Designing a minibinder for a Streptomycetaceae single-stranded DNA-binding protein

A lone tryptophan stands out among the many charged side chains of this binding site, which lies mostly on the strands of a single-stranded DNA-binding protein from Streptomycetaceae. The binder is a helical miniprotein of 81 residues. All structures here are modeled, and every verdict on binding is a prediction drawn from them rather than a measurement.

Target sequence: MSATVPIVGRLTADAELRYSASGTAVARFTVVSSRRTKNQNTQEWEDVDVTYWDCVAFKQLAENCVESLVKGTEVVLVGRAKQESWEDRQTGQKRSKISVVVEHIGPSLRAATAKVSKAGSGGGGRQESRQGRGGAQRVPEGDPWASGAPQGGGGGWGGDEPPF

Starting binder: GRERREREARRLLRRFLLRFVDDEDRVDRFVDFFFADANDPEDENGLDDAEFALYNFMGEHGIDAEAEGQRVMQRIVALMQ

Co-folded model of the target and the binder:
């Protein structure tokens, strides 16, 4: 059983999308976490406890990450931590590396706003007829929650699953 | 059976990595990590997690052979089916 950890930090570079040998979408990115403290000698604020987290997301989550997250985006995520350990042959020092498999992630709203869109999985070229929302409207008055929120649950879209 | 195919998959991965990394102990420990990850019954992303670990290992060791790494992974996926 792997450890589940919450992480808050910022992307150090844009997330990049790749596809595995099994055809699965994979997003890779690094999140840096730190704590600000005031150095009592210099009176300057400095970052301490800087930690770099190597993160991976799979499938639709991977595609959503690449579409949503860029360098510098502050995120809050929950993921499963894995550690590899070994000994450096030349120095004899023990080495380790931790990676995080992301289960949930979102932009931090501490200093930013976000607009949420439903993920577009379902093969856009295969939606040849629309399931109309009878009478519903999308965001007529600037209240995004009262009038335009689509109801969750299954649509009549059919399951066009990617072969990869 | 499955154990024979996994032994072959381990040999493929080891031989590939030893072409670039001369520390046999590091390679052997990574190969063990890779297949522990690939075989974890609680990990729904099994071989994809292991593949992520491989590309991280390649990056850390400056292995610029992504196309060959992908071919090795395709063979491993086929063997582990």
């Amino acid at each position: 059983m792997s450890a589940t950890v919450p992480i808050v930090g910022r992307l150090t570079a844009d997330a990049e999308l790749r596809y595995s040998a099994s055809g699965t979408a994979v997003a890779r990115f690094t999140v840096v976490s730190s704590r600000r403290t005031k150095n009592q000698n210099t009176q300057e604020w400095e970052d301490v406890d800087v930690t770099y987290w190597d993160c991976v997301a799979f499938k639709q989550l991977a595609e959503n990450c690449v579409e949503s997250l860029v360098k510098g985006t502050e995120v809050v995520l929950v993921g499963r931590a894995k550690q590899e350990s070994w000994e450096d042959r030349q120095t004899g020092q023990k080495r380790s590396k931790i990676s995080v498999v992301v289960e949930h992630i979102g932009p931090s709203l501490r200093a930013a706003t976000a607009k949420v869109s439903k993920a577009g999985s379902g093969g856009g070229g295969r939606q040849e007829s629309r399931q109309g929302r009878g009478g519903a409207q999308r965001v007529p008055e600037g209240d995004p929650w009262a009038s335009g929120a689509p109801q969750g649950g299954g649509g009549g879209w059919g399951g066009d699953e990617p072969p990869f | 059976g499955r154990e024979r195919r996994e032994r072959e998959a381990r040999r493929l991965l080891r031989r590939f990595l030893l072409r670039f990394v001369d520390d046999e102990d590091r390679v052997d420990r990574f190969v063990d990590f890779f297949f522990a990850d690939a075989n974890d019954p609680e990990d729904e992303n099994g071989l994809d997690d292991a593949e992520f670990a491989l590309y991280n290992f390649m990056g850390e060791h400056g292995i610029d052979a992504e196309a060959e790494g992908q071919r090795v992974m395709q063979r491993i996926v086929a063997l582990m089916q």

Each round makes one or two mutations in the incumbent, the best design so far, and is judged against it. Mutations are always in the binder, and the residues they are said to contact belong to the target.

1. What does N56→S/E60→Q do, given that binder N56 hydrogen-bonds to target R28 and binder E60 forms a salt bridge with target K97? The variant scores below the starting design, which remains the incumbent. It cannot be placed reliably on the target, so its contacts are unknown. Serine may be too short to reach R28, and glutamine lacks the charge to pair with K97, but the two effects cannot be separated.

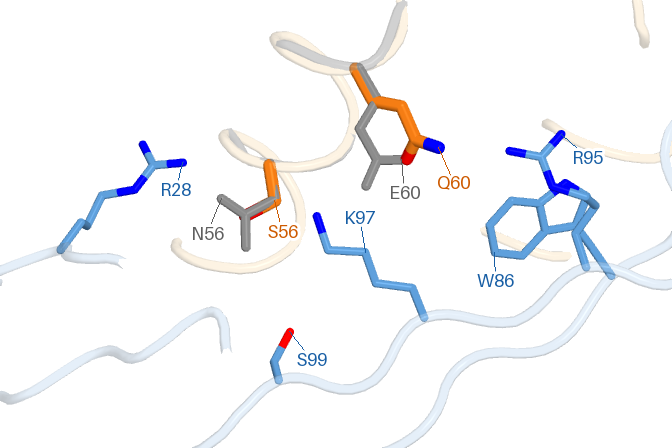
N56→S/E60→Q laid onto the earlier pose near target R28 and K97, with old side chains gray, new ones orange and target residues blue. The close-ups each come from a single predicted structure, whose polar contacts are dashed; some don't hold up in repeat predictions, and the text doesn't count them.

2. How does F33→K fare, replacing a ring on the binder's second helix that rests against target E84? It is computed to be unfavorable and is dropped. No trustworthy pose emerges. Although lysine could in principle pair with a glutamate, the ring's broad packing surface may matter more here.

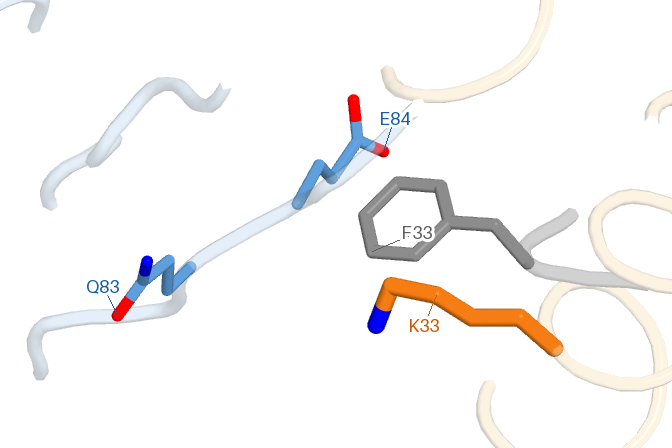
F33→K beside target Q83 and E84.

3. What follows from D43→W/Q70→W, where the loop aspartate forms salt bridges with target R80 and K82 and the glutamine only grazes target Y19? The variant scores about level with the incumbent, which stays. In a shifted pose, W43 lies against target R80 and V101, and W70 against A21 and F164. Binder E44 gains a salt bridge to K59 while binder E66 loses one to R18, so gains and losses may cancel.

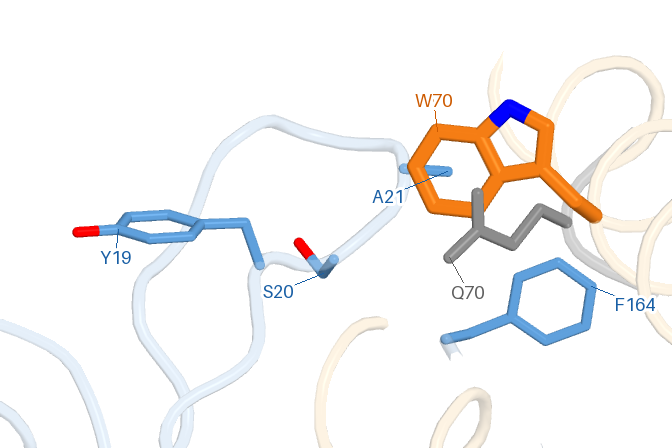
Q70→W with target Y19, S20, A21 and F164.

4. What about R29→K/A53→Q, where the arginine leans on target W86 and the alanine, on the third helix, has no lasting contact? The result is a large predicted gain, and this variant becomes the incumbent. K29 still leans on W86, while Q53 reaches a hydrogen bond with target S99. That added bond is the likelier cause, though neither mutation is tested alone.

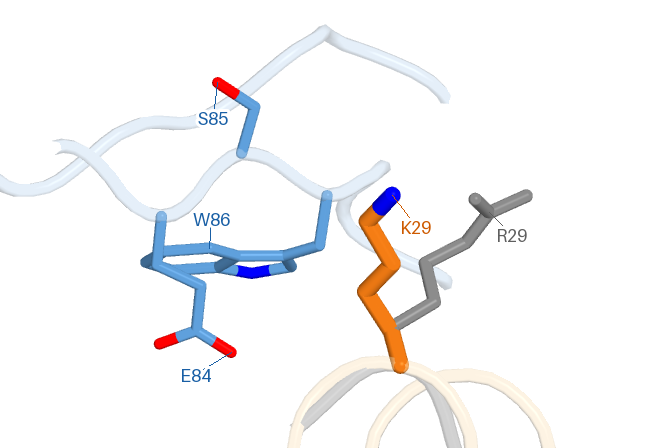
R29→K near target E84, S85 and W86.

5. How does F30→A/Y55→R compare, when the phenylalanine just brushes target E84 and the tyrosine lies against target R18? It is predicted to bind more weakly and is set aside. A30 makes no stable contact, and R55 puts a positive charge close to R18. Repulsion plausibly outweighs a new hydrogen bond from binder N45 to target K59, although removing the ring at position 30 may also contribute.

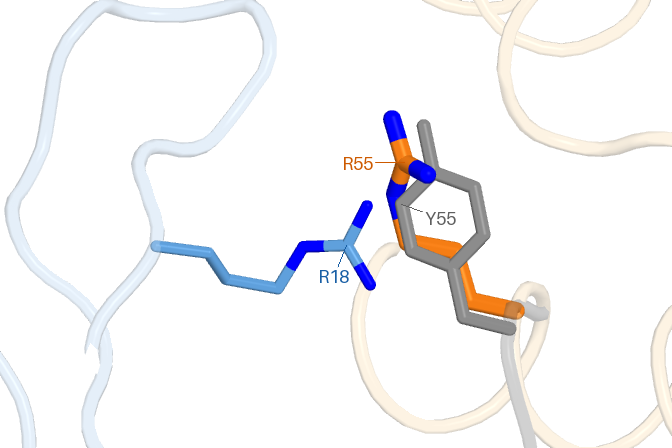
Y55→R next to target R18.

6. What happens when E60→Y replaces the glutamate paired with target K97? The prediction hardly moves, and the incumbent keeps E60. The tyrosine settles against target W86 and hydrogen-bonds to R95, while binder N56 gains a hydrogen bond to target D54. These contacts seem to make up for the salt bridge.

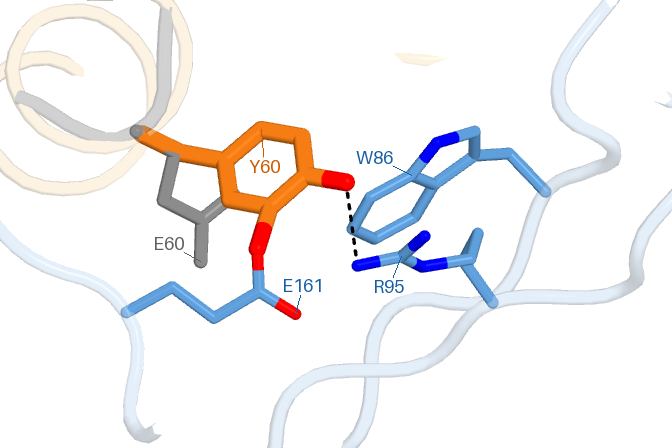
E60→Y with target W86, R95 and E161, the old binder laid onto the new pose.

7. What comes of R26→S/D37→E, where the arginine pairs with target E84 and rests on W86, and the aspartate pairs with target K82? This variant scores far below the incumbent. The pose shifts and several binder phenylalanines change their packing. E37 preserves the salt bridge to K82, but S26 merely skims target E87. Losing both of the arginine's contacts is the probable cause, though the paired mutations leave that unproven.

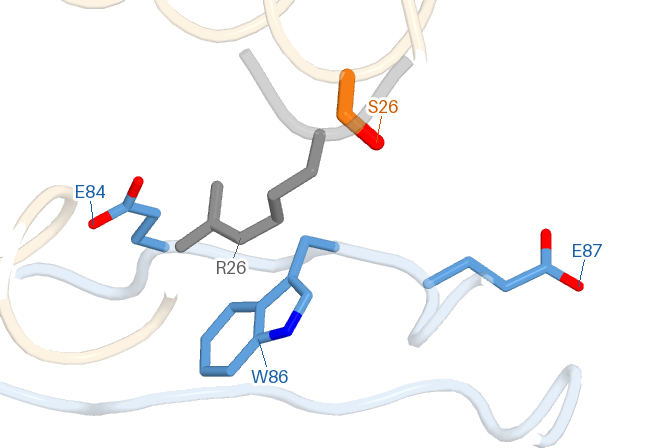
R26→S near target E84, W86 and E87.

8. Does Q74→N matter, at a spot on the fourth helix that lightly touches target A21? It is computed to be about neutral and is not kept. Asparagine touches A21 just as lightly, so shortening this peripheral amide probably alters little.

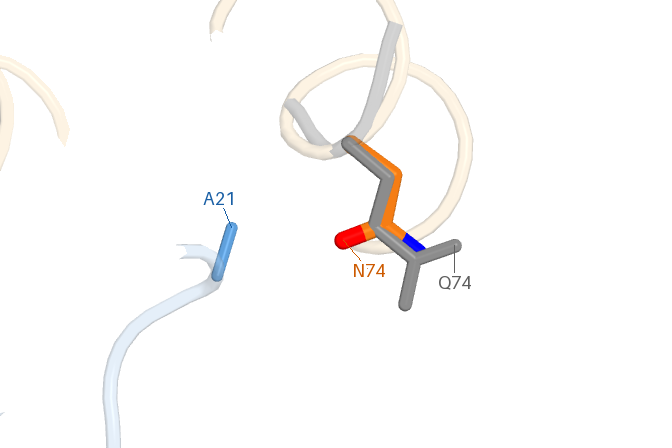
Q74→N beside target A21.

9. What is the effect of D37→N, which takes the charge off a salt-bridge partner of target K82? The variant is predicted to bind more tightly and takes over as incumbent. N37 hydrogen-bonds to K82, and binder N56 adds a hydrogen bond to target D54. With binder D43 and D49 also near that lysine, a neutral amide may relieve crowding among negative charges.

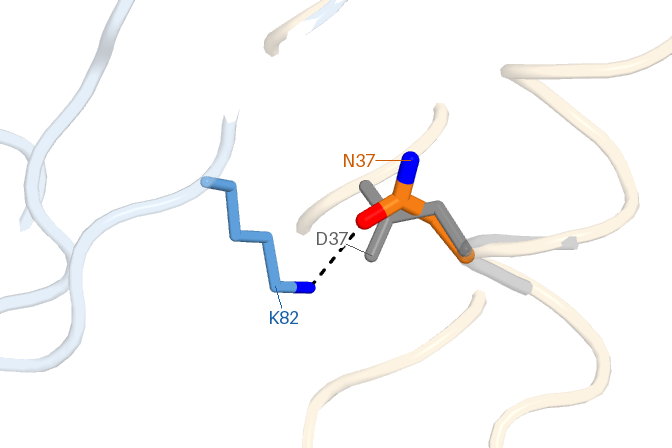
D37→N next to target K82.

10. How does the design respond to D48→A, given that the aspartate hydrogen-bonds to target S20 and T24 and sits against T24 and F58? The mutation brings a predicted loss, so D48 stays. Alanine retains only the packing with T24. The binder shifts, losing the contacts of its D23 and R26 and bringing its R10 and K29 near target arginines. The aspartate's bonds to the two hydroxyls probably help set the pose.

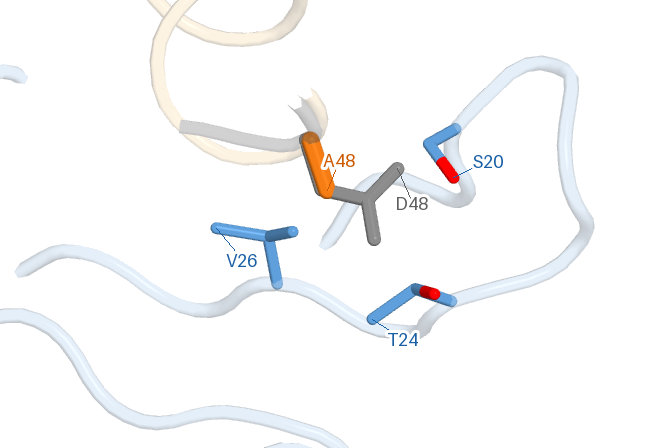
D48→A with target S20, T24 and V26, the old binder laid onto the new pose.

11. Where does D25→H/F33→V rank, when the aspartate has no regular partner and the ring lies across target Q83 and E84? It scores far below the incumbent. Neither new residue holds a contact, and the bond from binder N56 to target D54 disappears. Together with round 2, this suggests that position 33 needs the reach of a large ring, although H25 may share the blame.

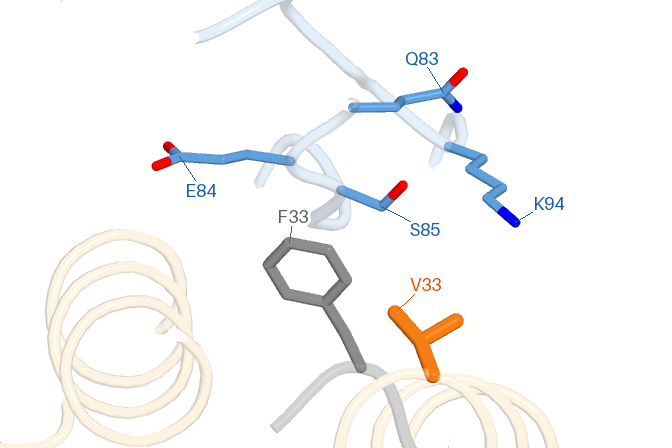
F33→V near target Q83, E84, S85 and K94.

12. What does D49→V do to a position that both touches target F58 and forms a salt bridge with K82? It is computed to be favorable and joins the incumbent. Valine nestles against target F58 and V101, a nonpolar patch that likely suits it better than a carboxylate. In the binder's loop, E42 gains a hydrogen bond to the backbone of target S2 and E44 a salt bridge to K59. Binder N37 loses its bond to K82.

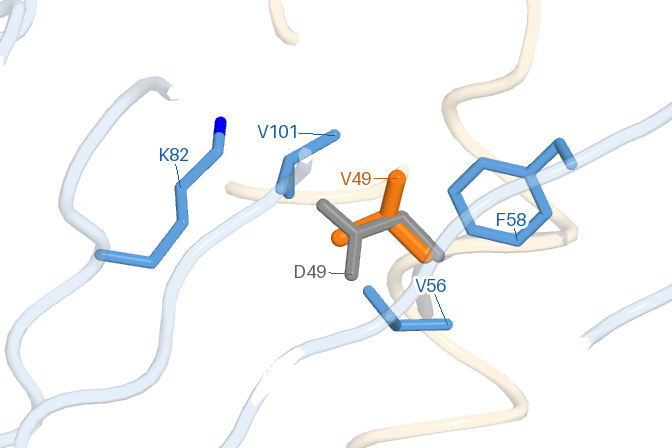
D49→V among target V56, F58, K82 and V101.

13. What changes with G59→A, at a third-helix glycine with no persistent target contact? The two designs score about alike, and glycine is retained. Alanine finds no partner either. It generally stabilizes helices relative to glycine, but no benefit shows here.

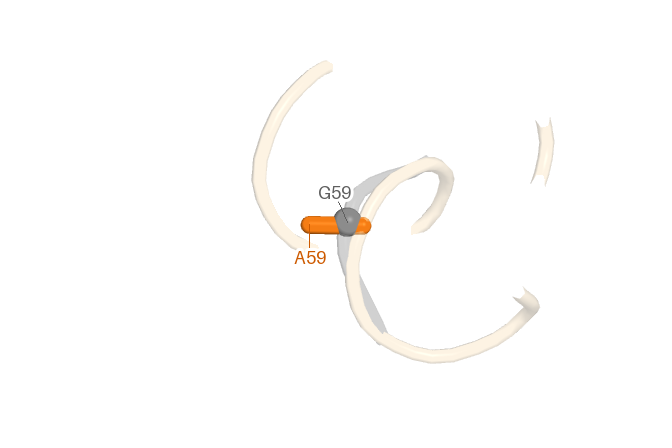
G59→A, with no target residue close enough to draw.

14. How does E51→V turn out, where the glutamate lies along target S20 and hydrogen-bonds to the backbone of A21? The predicted loss is large, and the incumbent stands. Valine scarcely reaches S20, and the pose moves. Binder F52 and Y55 find new contacts, but the loop bonds gained in round 12 vanish, as does the bond from binder D48 to S20. The glutamate appears to anchor this edge with a hydrogen bond that valine's side chain cannot make.

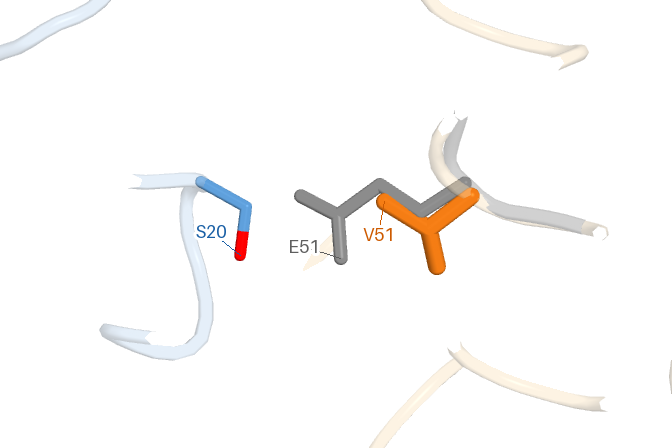
E51→V beside target S20, the old binder laid onto the new pose.

15. What if E60→R reverses the charge that faces target K97? The variant is predicted to bind far more weakly and is discarded. R60 pairs with target E84 and rests on W86 in a shifted pose, while binder R26 loses those same partners. Since tyrosine is tolerated here, the missing K97 bridge is unlikely to be the whole reason. The arginine may be repelled by K97 and compete with R26.

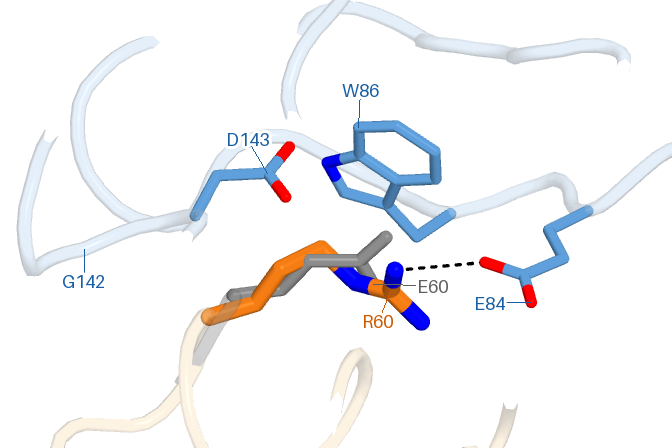
E60→R near target E84 and W86, the old binder laid onto the new pose.

16. What results from D23→A, which trims a loop residue lying against target R89? Predicted binding is essentially unchanged, and D23 remains. Alanine no longer holds the contact, which suggests that it contributes little.

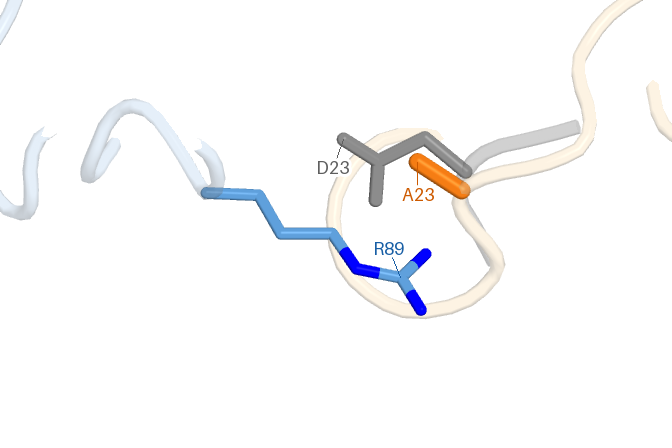
D23→A next to target R89.

17. How does V49→E/Q74→L fare, with the valine set against target F58 and V101 and the glutamine just reaching target A21? It scores below the incumbent and is not adopted. E49 keeps both neighbors and adds salt bridges to target R80 and K82, while L74 packs against A21. Binder N37 regains its bond to K82, and binder E42 loses its bond to the S2 backbone. As round 12 suggests, a charge on this nonpolar patch may cost more than salt bridges repay, though L74 is not tested separately.

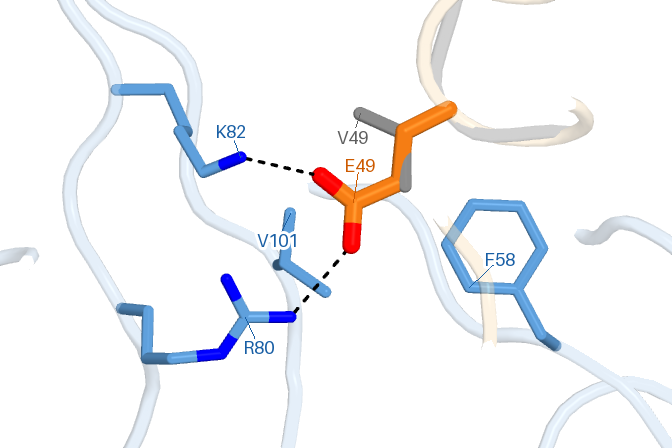
V49→E among target F58, R80, K82 and V101.

The best design overall is the incumbent from round 12. It carries R29→K/D37→N/D49→V/A53→Q, scores far above the start and has a confidently modeled interface.

Final binder: GRERREREARRLLRRFLLRFVDDEDRVDKFVDFFFANANDPEDENGLDVAEFQLYNFMGEHGIDAEAEGQRVMQRIVALMQ

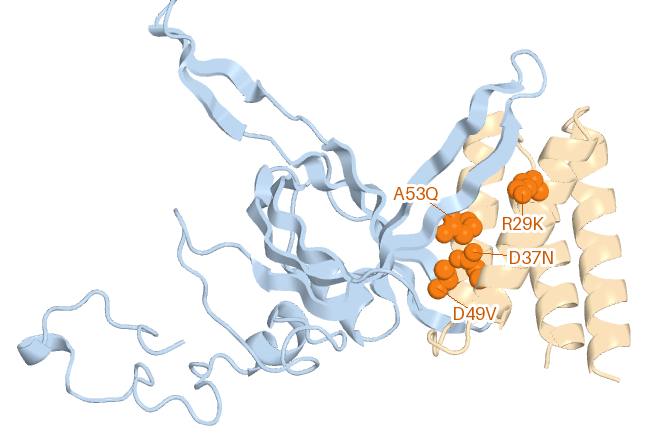
The final complex, with the target pale blue, the binder pale orange and side chains that differ from the start as orange spheres.

The predictions favor a binder whose third helix carries the center of the interface. It needs hydrogen-bond acceptors, D48 and E51, for target S20, A21 and T24, and a nonpolar residue at 49 for target F58 and V101. Its aromatic F52 and Y55 lie against target R28 and R18, respectively. Its amides supply further hydrogen bonds, Q53 to target S99 and N56 to target R28 and D54. Position 60 accepts glutamate or tyrosine.

On the second helix, the predictions favor arginine at 26 for target E84 and W86, a large ring at 33, and a neutral amide at 37. Acidic residues in the following loop meet target K59, R80 and K82. The single mutations tried at binder positions 23, 59 and 74 make little difference.

The predictions argue against a positive charge at binder positions 33 and 60, and probably 55, against an acid at 49, and against shortening the side chains at 48, 51 and probably 26. An extra salt bridge is no guarantee of a predicted gain on this target, where the favored side chain is the one that suits all its neighbors.